Researcher: The target is the energy transducer TonB from Rubrivivax gelatinosus: PVLGVQVDQAEVLHRPALTTSPPAPRSASPTIISARSCAPTREDYPPAAVRAEATGMTRVRFNVDASGRVSGSELVRSAGPSREHKLLDRIAMSKLSQCQFKPGTDEHGNPVGGQATVEYVWNLE

The starting binder is a nanobody, numbered sequentially along its chain: QVQLVESGGGSVQAGGSLRLSCAASGRTSSIRSMAWFRQAPGKERENVAVIVWNTRVIYYAESVKGRFTISRDNAKNTVYLQMNSLKPEDTAVYYCAAFNLFGLLTTDKEQYDYWGQGTQVTVSS

Predicted starting complex, target first:
Amino acid sequence: PVLGVQVDQAEVLHRPALTTSPPAPRSASPTIISARSCAPTREDYPPAAVRAEATGMTRVRFNVDASGRVSGSELVRSAGPSREHKLLDRIAMSKLSQCQFKPGTDEHGNPVGGQATVEYVWNLE
Amino acid sequence: QVQLVESGGGSVQAGGSLRLSCAASGRTSSIRSMAWFRQAPGKERENVAVIVWNTRVIYYAESVKGRFTISRDNAKNTVYLQMNSLKPEDTAVYYCAAFNLFGLLTTDKEQYDYWGQGTQVTVSS
Repeated sequence: PVLGVQVDQAEVLHRPALTTSPPAPRSASPTIISARSCAPTREDYPPAAVRAEATGMTRVRFNVDASGRVSGSELVRSAGPSREHKLLDRIAMSKLSQCQFKPGTDEHGNPVGGQATVEYVWNLE
Repeated sequence: QVQLVESGGGSVQAGGSLRLSCAASGRTSSIRSMAWFRQAPGKERENVAVIVWNTRVIYYAESVKGRFTISRDNAKNTVYLQMNSLKPEDTAVYYCAAFNLFGLLTTDKEQYDYWGQGTQVTVSS
């Protein structure tokens, strides 16, 4: 249960290899498509957060429906404790929720809803 | 354009160590993340580790956690993968990849724009 391939789950899990994997049925998790069109850019870094030197990693878990659209989101890890970090979190969630996802699939390849975890690093360099 | 060249592959007995290098050249100032992937015969290419440029944010696949260490040398635009306690299942072609999108940390091979040609690692029993 991995994995770069398996699922975009939890940093802690953080996931395994296979030789051929016909044995256990497993669904594929949703994955982000064309993040370049939707992810935050340098211009999205708020001036207040820059002045406060707020940096960190925002981790968001998205619910993605069978069409590949985001149907819900949950902040799993804040970029930091300050008001400015929470502003960064809101921007990351808002922008990444607009991304297209390849939907998850069941063991037969049919699209199904699923969860995707996306991590976004705010840095000033 | 960014060019990536891997080196350091080879054959080693189980329990041994190897250090892979990936030298980046060209428009390297735009690189935001670098990663190692591997592909064993008959299997899909899978993420091994990711390092986000200019931060200490690092991701490892669960199958290599505690055994592999990704690092970089900013002065040489080089990323390393120190592989310890190697197992036969680590046998694969190892690829270096680079991703230029601001902030996004991803293990999804489809997001990476630049790839090296790969270096073979063979771990014998």

Modeller: All structures and effects on binding here come from computation, not experiment.

Researcher: Does the nanobody bind worse with G103S than it does at the start?

Modeller: Yes, it is predicted to bind far worse. In the starting design, G103 in CDR3 hydrogen-bonds backbone to backbone with V121, on a target strand. With serine, the complex has no reliable placement. Glycine fits tight spaces and adopts backbone angles that other residues resist, and either property may matter here. The starting design stays.

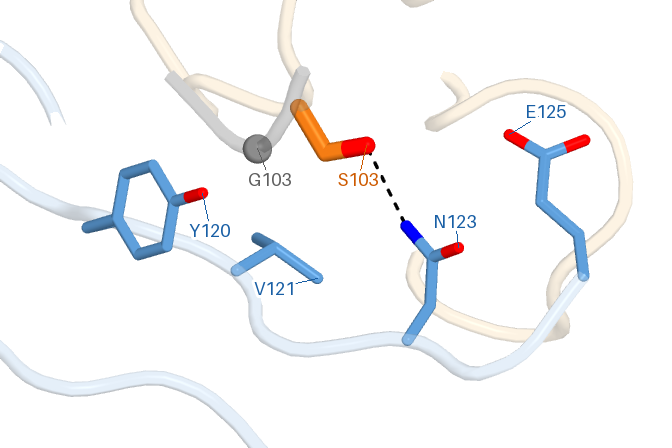
G103S beside target Y120, V121, N123 and E125, with the old side chain gray, the new one orange and target residues blue. Throughout, dashed lines are the polar contacts of just the one model drawn; the text goes by what most predictions agree on, which may be fewer bonds.

Researcher: What happens to binding when the nanobody carries E110N?

Modeller: It is predicted to stay level. Neither glutamate nor asparagine at this CDR3 position keeps a lasting contact with the target, which may be why the charge matters little. The pose moves and binder Q111 gains a hydrogen bond to the backbone of target I33, without evident benefit. E110 is retained.

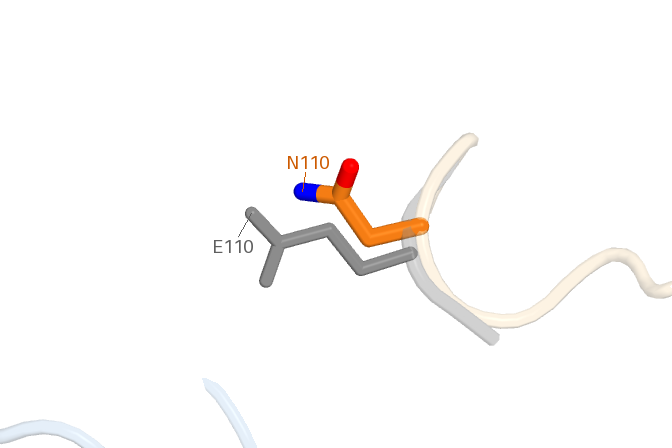
E110N, with no target residue near enough to be drawn.

Researcher: What is the effect of G103L?

Modeller: Negative, and strongly so in the prediction. The glycine's backbone bond to target V121 gives way to a complex that cannot be placed with confidence. A small polar side chain and a larger hydrophobic one both do badly, which suggests that the trouble is having a side chain at all. Glycine stays.

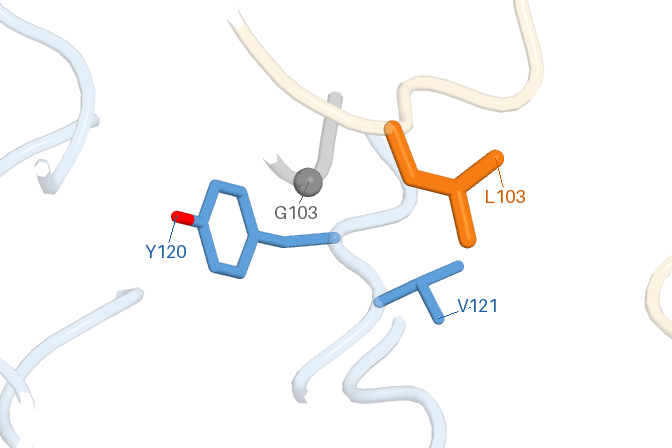
G103L laid onto the earlier design's pose, near target Y120 and V121.

Researcher: Is N100D an improvement or a regression against the best design so far?

Modeller: Neither; it is modelled as on par. N100 in CDR3 only grazes R36, on a target helix, whereas aspartate forms a salt bridge with it as the pose shifts. The charges suit each other, but burying them costs hydration, and binder D113 already pairs with that arginine, so there may be little left to gain. The mutation is not kept.

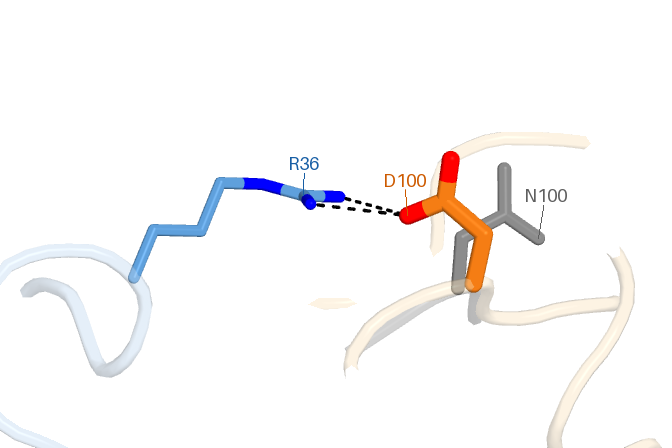
N100D next to target R36.

Researcher: Rank L105F against the best design so far. Which binds more strongly?

Modeller: The best design so far, as the variant is predicted to be worse. L105 in CDR3 makes a backbone hydrogen bond with the backbone of target E119, on the same strand as V121. With phenylalanine the pose becomes uncertain. The bulkier ring may hinder the loop from lying along that strand. Leucine remains.

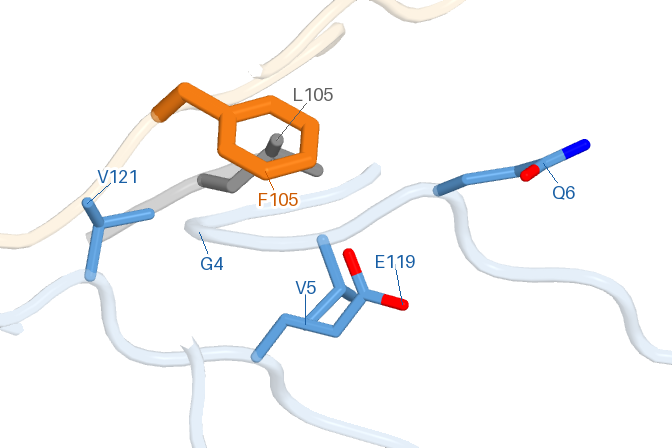
L105F among target G4, V5, Q6, E119 and V121.

Researcher: Does F102I+G103T+L104V give the target a stronger partner?

Modeller: No, a far weaker one by prediction. In the binder's CDR3, F102 rests against target T41, R42, Y45 and Y120 and hydrogen-bonds to Y120 through its backbone. G103 bonds to target V121, and L104 brushes target A35, L96 and V118 through Y120. The variant has no dependable pose. Replacing the glycine could be enough to explain that, but the mutations cannot be separated here. None is kept.

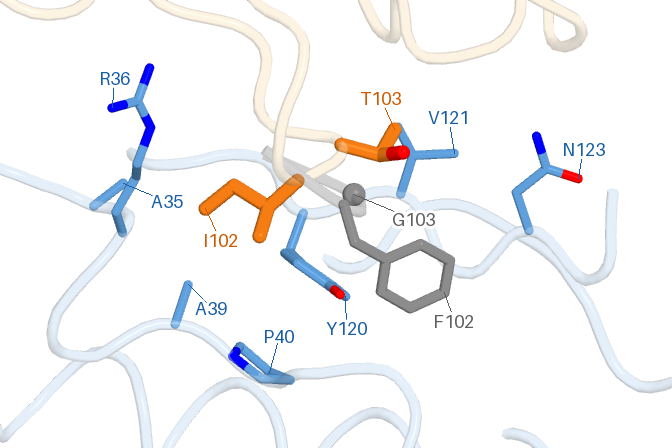
F102I and G103T near target A35, R36, P40, Y120 and V121.

Researcher: Is the nanobody a worse binder after R32K+W53L+N100D?

Modeller: No, it is predicted to bind better. R32 in CDR1 sits near target R42, positive against positive, while K32 shows no persistent contact. W53 in CDR2 skims target N123, and L53 makes no regular contact. Binder D100 again forms its salt bridge with target R36, and the pose shifts. Eased repulsion might help, but no single mutation can be credited, especially since N100D alone is neutral. This variant becomes the best design so far.

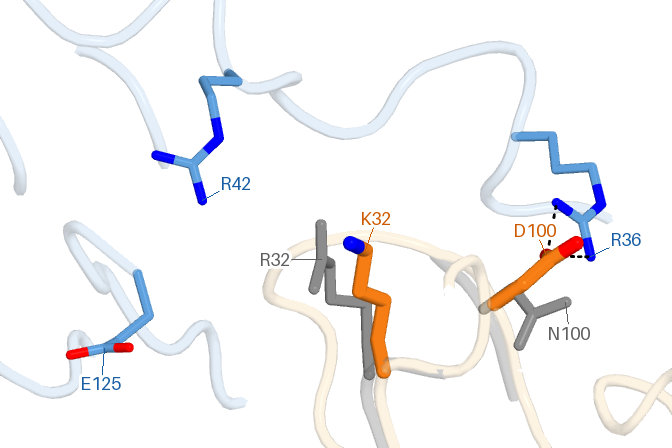
R32K and N100D with target R36, R42 and E125.

Researcher: What happens to binding if we add L105R?

Modeller: It is predicted to deteriorate. In the current design, leucine both lies against target E119 and bonds to its backbone. Arginine preserves that and adds a salt bridge to E119, but it also comes close to the positive target R59. Repulsion may outweigh the new pairing. Since phenylalanine also does worse, the site may simply suit a compact aliphatic side chain. L105 stays.

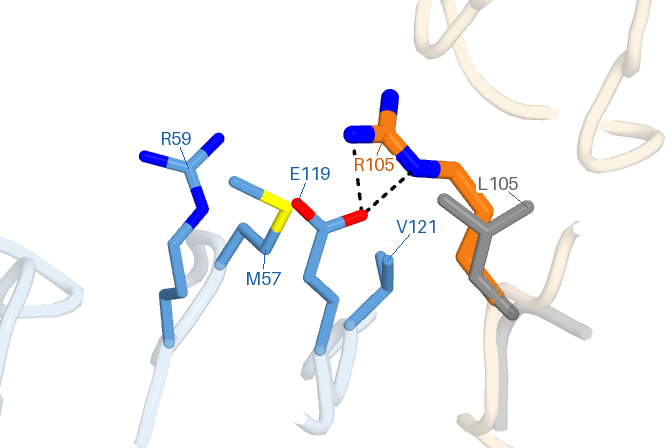
L105R near target M57, R59, E119 and V121.

Researcher: And the effect of L104V on its own?

Modeller: Negative, with a large predicted loss. Binder L104 makes only glancing contact with target A35, V118, E119 and Y120, yet valine leaves no trustworthy pose. Such light contacts do not explain so large a drop. Valine is shorter and branches next to the backbone, so it may disturb the loop's shape or its fit to the strand. Leucine is retained.

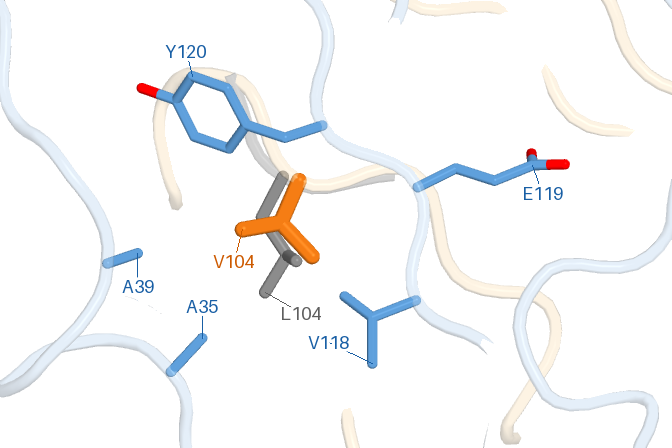
L104V beside target A35, A39, V118, E119 and Y120.

Researcher: Would T55V+F102E+L104K be an improvement or a regression?

Modeller: A severe regression, as computed. T55 in CDR2 leans on target N123, while binder F102 fills the site around target Y45 and Y120, with L104 alongside. The variant cannot be placed reliably. Putting charges where two hydrophobic side chains meet the target is plausibly costly, though each mutation's share is unknown. All are dropped.

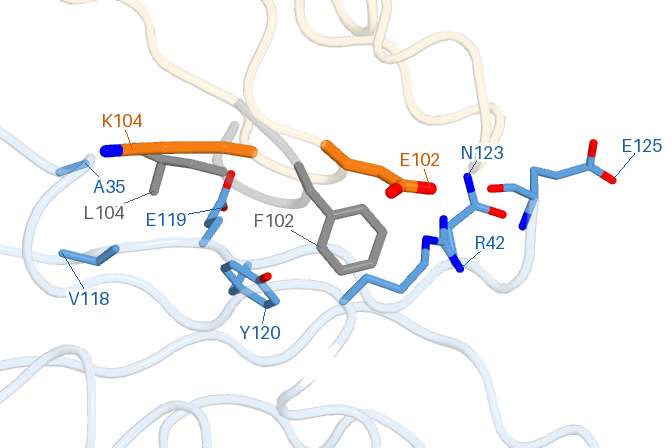
F102E and L104K laid onto the earlier design's pose, near target A35, R42, V118, E119 and Y120.

Researcher: Which binds more strongly, D100S+L101A+F102Y or the best design so far?

Modeller: The best design so far; the variant is predicted to be weaker. Binder S100 offers target R36 a hydrogen bond in place of the salt bridge. L101 lies against target A35 and R36, whereas alanine reaches only R36. Binder Y102 still meets target R42 and Y120 and gains a hydrogen bond to the backbone of N123, but loses T41, Y45 and the backbone bond to Y120.

As the pose shifts, binder L104 settles against target A35 and binder N54 leaves target E125. The lost packing may outweigh these gains, though no one mutation can be blamed. Nothing carries forward.

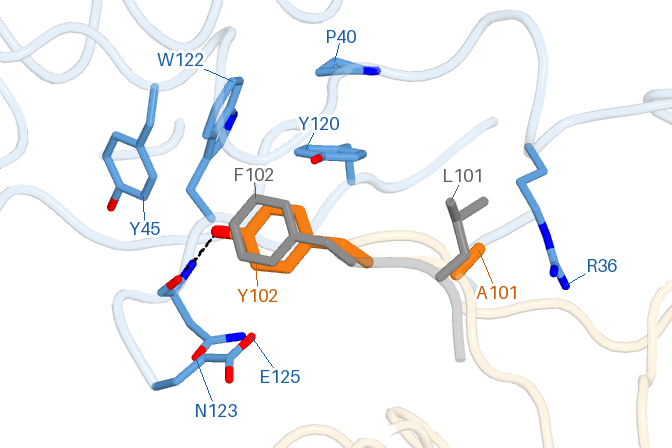
F102Y and L101A among target R36, Y45, Y120, W122 and N123.

Researcher: Does G103R make a stronger partner for the target?

Modeller: No, it is predicted to make a much weaker one. Glycine supplies the backbone bond to target V121, and with arginine no convincing pose emerges. A long, charged side chain fares like serine and leucine, again suggesting a need for glycine's small size or flexibility. G103 stays.

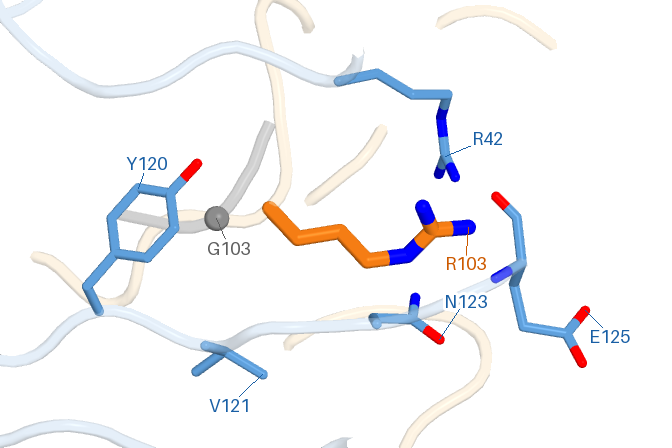
G103R laid onto the earlier design's pose, near target R42, Y120, V121 and N123.

Researcher: Is binding worse after F99L?

Modeller: No, it is predicted to be far better. Phenylalanine and leucine at this CDR3 position both make only marginal contact with target R36. Next door, binder D100 trades its salt bridge with R36 for a backbone hydrogen bond. These contacts do not account for the size of the gain, although the smaller side chain might let the loop settle more comfortably. F99L joins the best design so far.

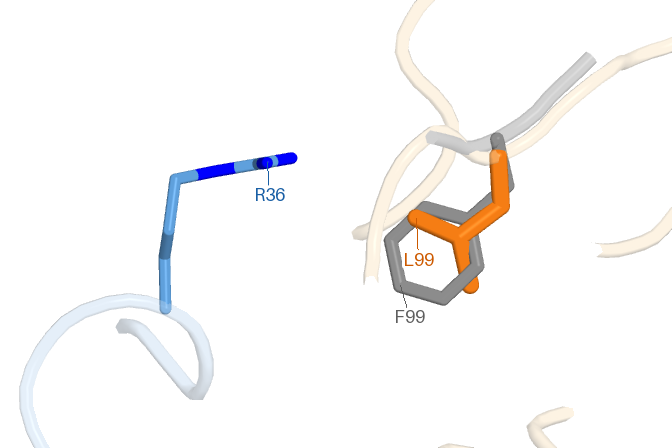
F99L next to target R36.

Researcher: What happens to binding with T55E+G103I+D108W?

Modeller: It is expected to deteriorate sharply. Before the change, binder T55 rests on target N123, G103 bonds to target V121, and D108 in CDR3 grazes target T31 and I32. Afterwards, the pose is unresolved. This fits the other glycine replacements, so it says little about T55E or D108W individually. None is adopted.

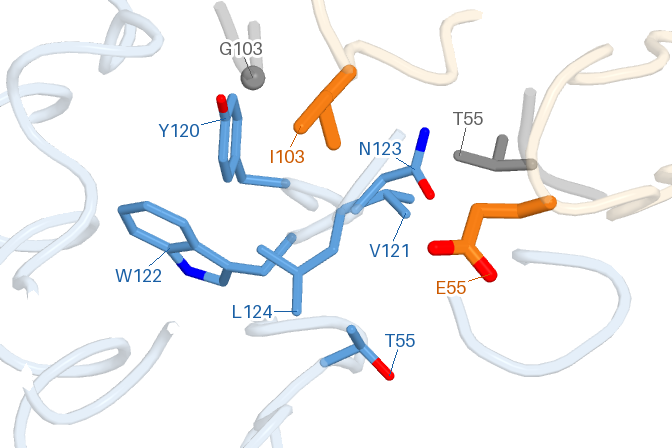
G103I and T55E on the binder, near the target's own T55, Y120, V121, W122 and N123.

Researcher: What does L99E+L101I+L104I do to binding?

Modeller: Negative; the modelled loss is large. Binder L99 just reaches target R36, L101 lies against target A35 and R36, and L104 lightly meets A35 and the target strand. The variant has no secure pose. Isoleucine branches near the backbone as valine does, echoing L104V, but the new charge at 99 or the altered shape at 101 could also be responsible. The leucines stay.

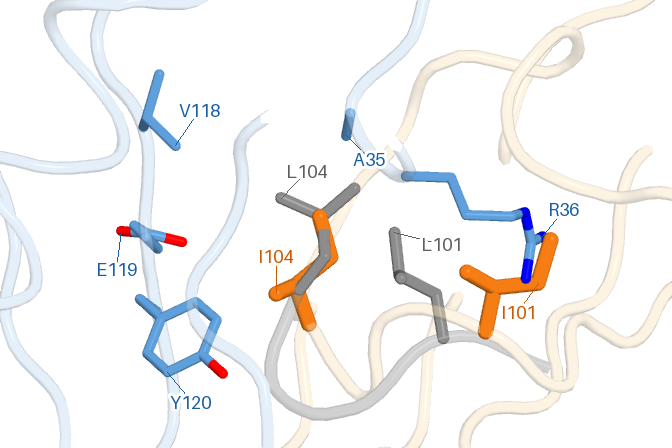
L104I and L101I laid onto the earlier design's pose, near target A35, R36, V118, E119 and Y120.

Researcher: Which design is best overall?

Modeller: The one carrying R32K+W53L+F99L+N100D, which is predicted to bind far better than the start, with moderate confidence in its interface. Its sequence is: QVQLVESGGGSVQAGGSLRLSCAASGRTSSIKSMAWFRQAPGKERENVAVIVLNTRVIYYAESVKGRFTISRDNAKNTVYLQMNSLKPEDTAVYYCAALDLFGLLTTDKEQYDYWGQGTQVTVSS

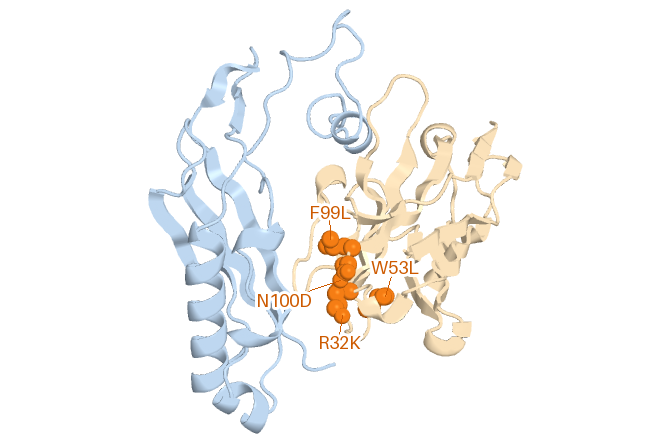
The final complex, with the target pale blue, the binder pale orange and the side chains that differ from the start as orange spheres.

Researcher: What does this target want from a binder?

Modeller: The predictions favor a CDR3 that lies along the target strand, with backbone bonds from G103 to target V121 and from L105 to target E119. They favor glycine at binder position 103 and leucine at 104 and 105. Leucine also beats phenylalanine at 99, despite hardly meeting the target. Binder F102 against target T41, R42, Y45 and Y120, and L101 against target A35 and R36, look worth preserving, though neither is changed alone.

Around that core, binder D113 pairs with target R36 and Q111 bonds to the backbone of target I32. In CDR2, V52 and V57 cover target V121, T55 meets target N123, and N54 meets target E125. Binder K32 is near target R42 in the final model, so that repulsion is not clearly resolved.

The predictions argue against any side chain at binder 103, valine at 104, and phenylalanine or arginine at 105. Nor do they reward an added salt bridge in itself: keeping the shape and packing of CDR3 appears to matter more.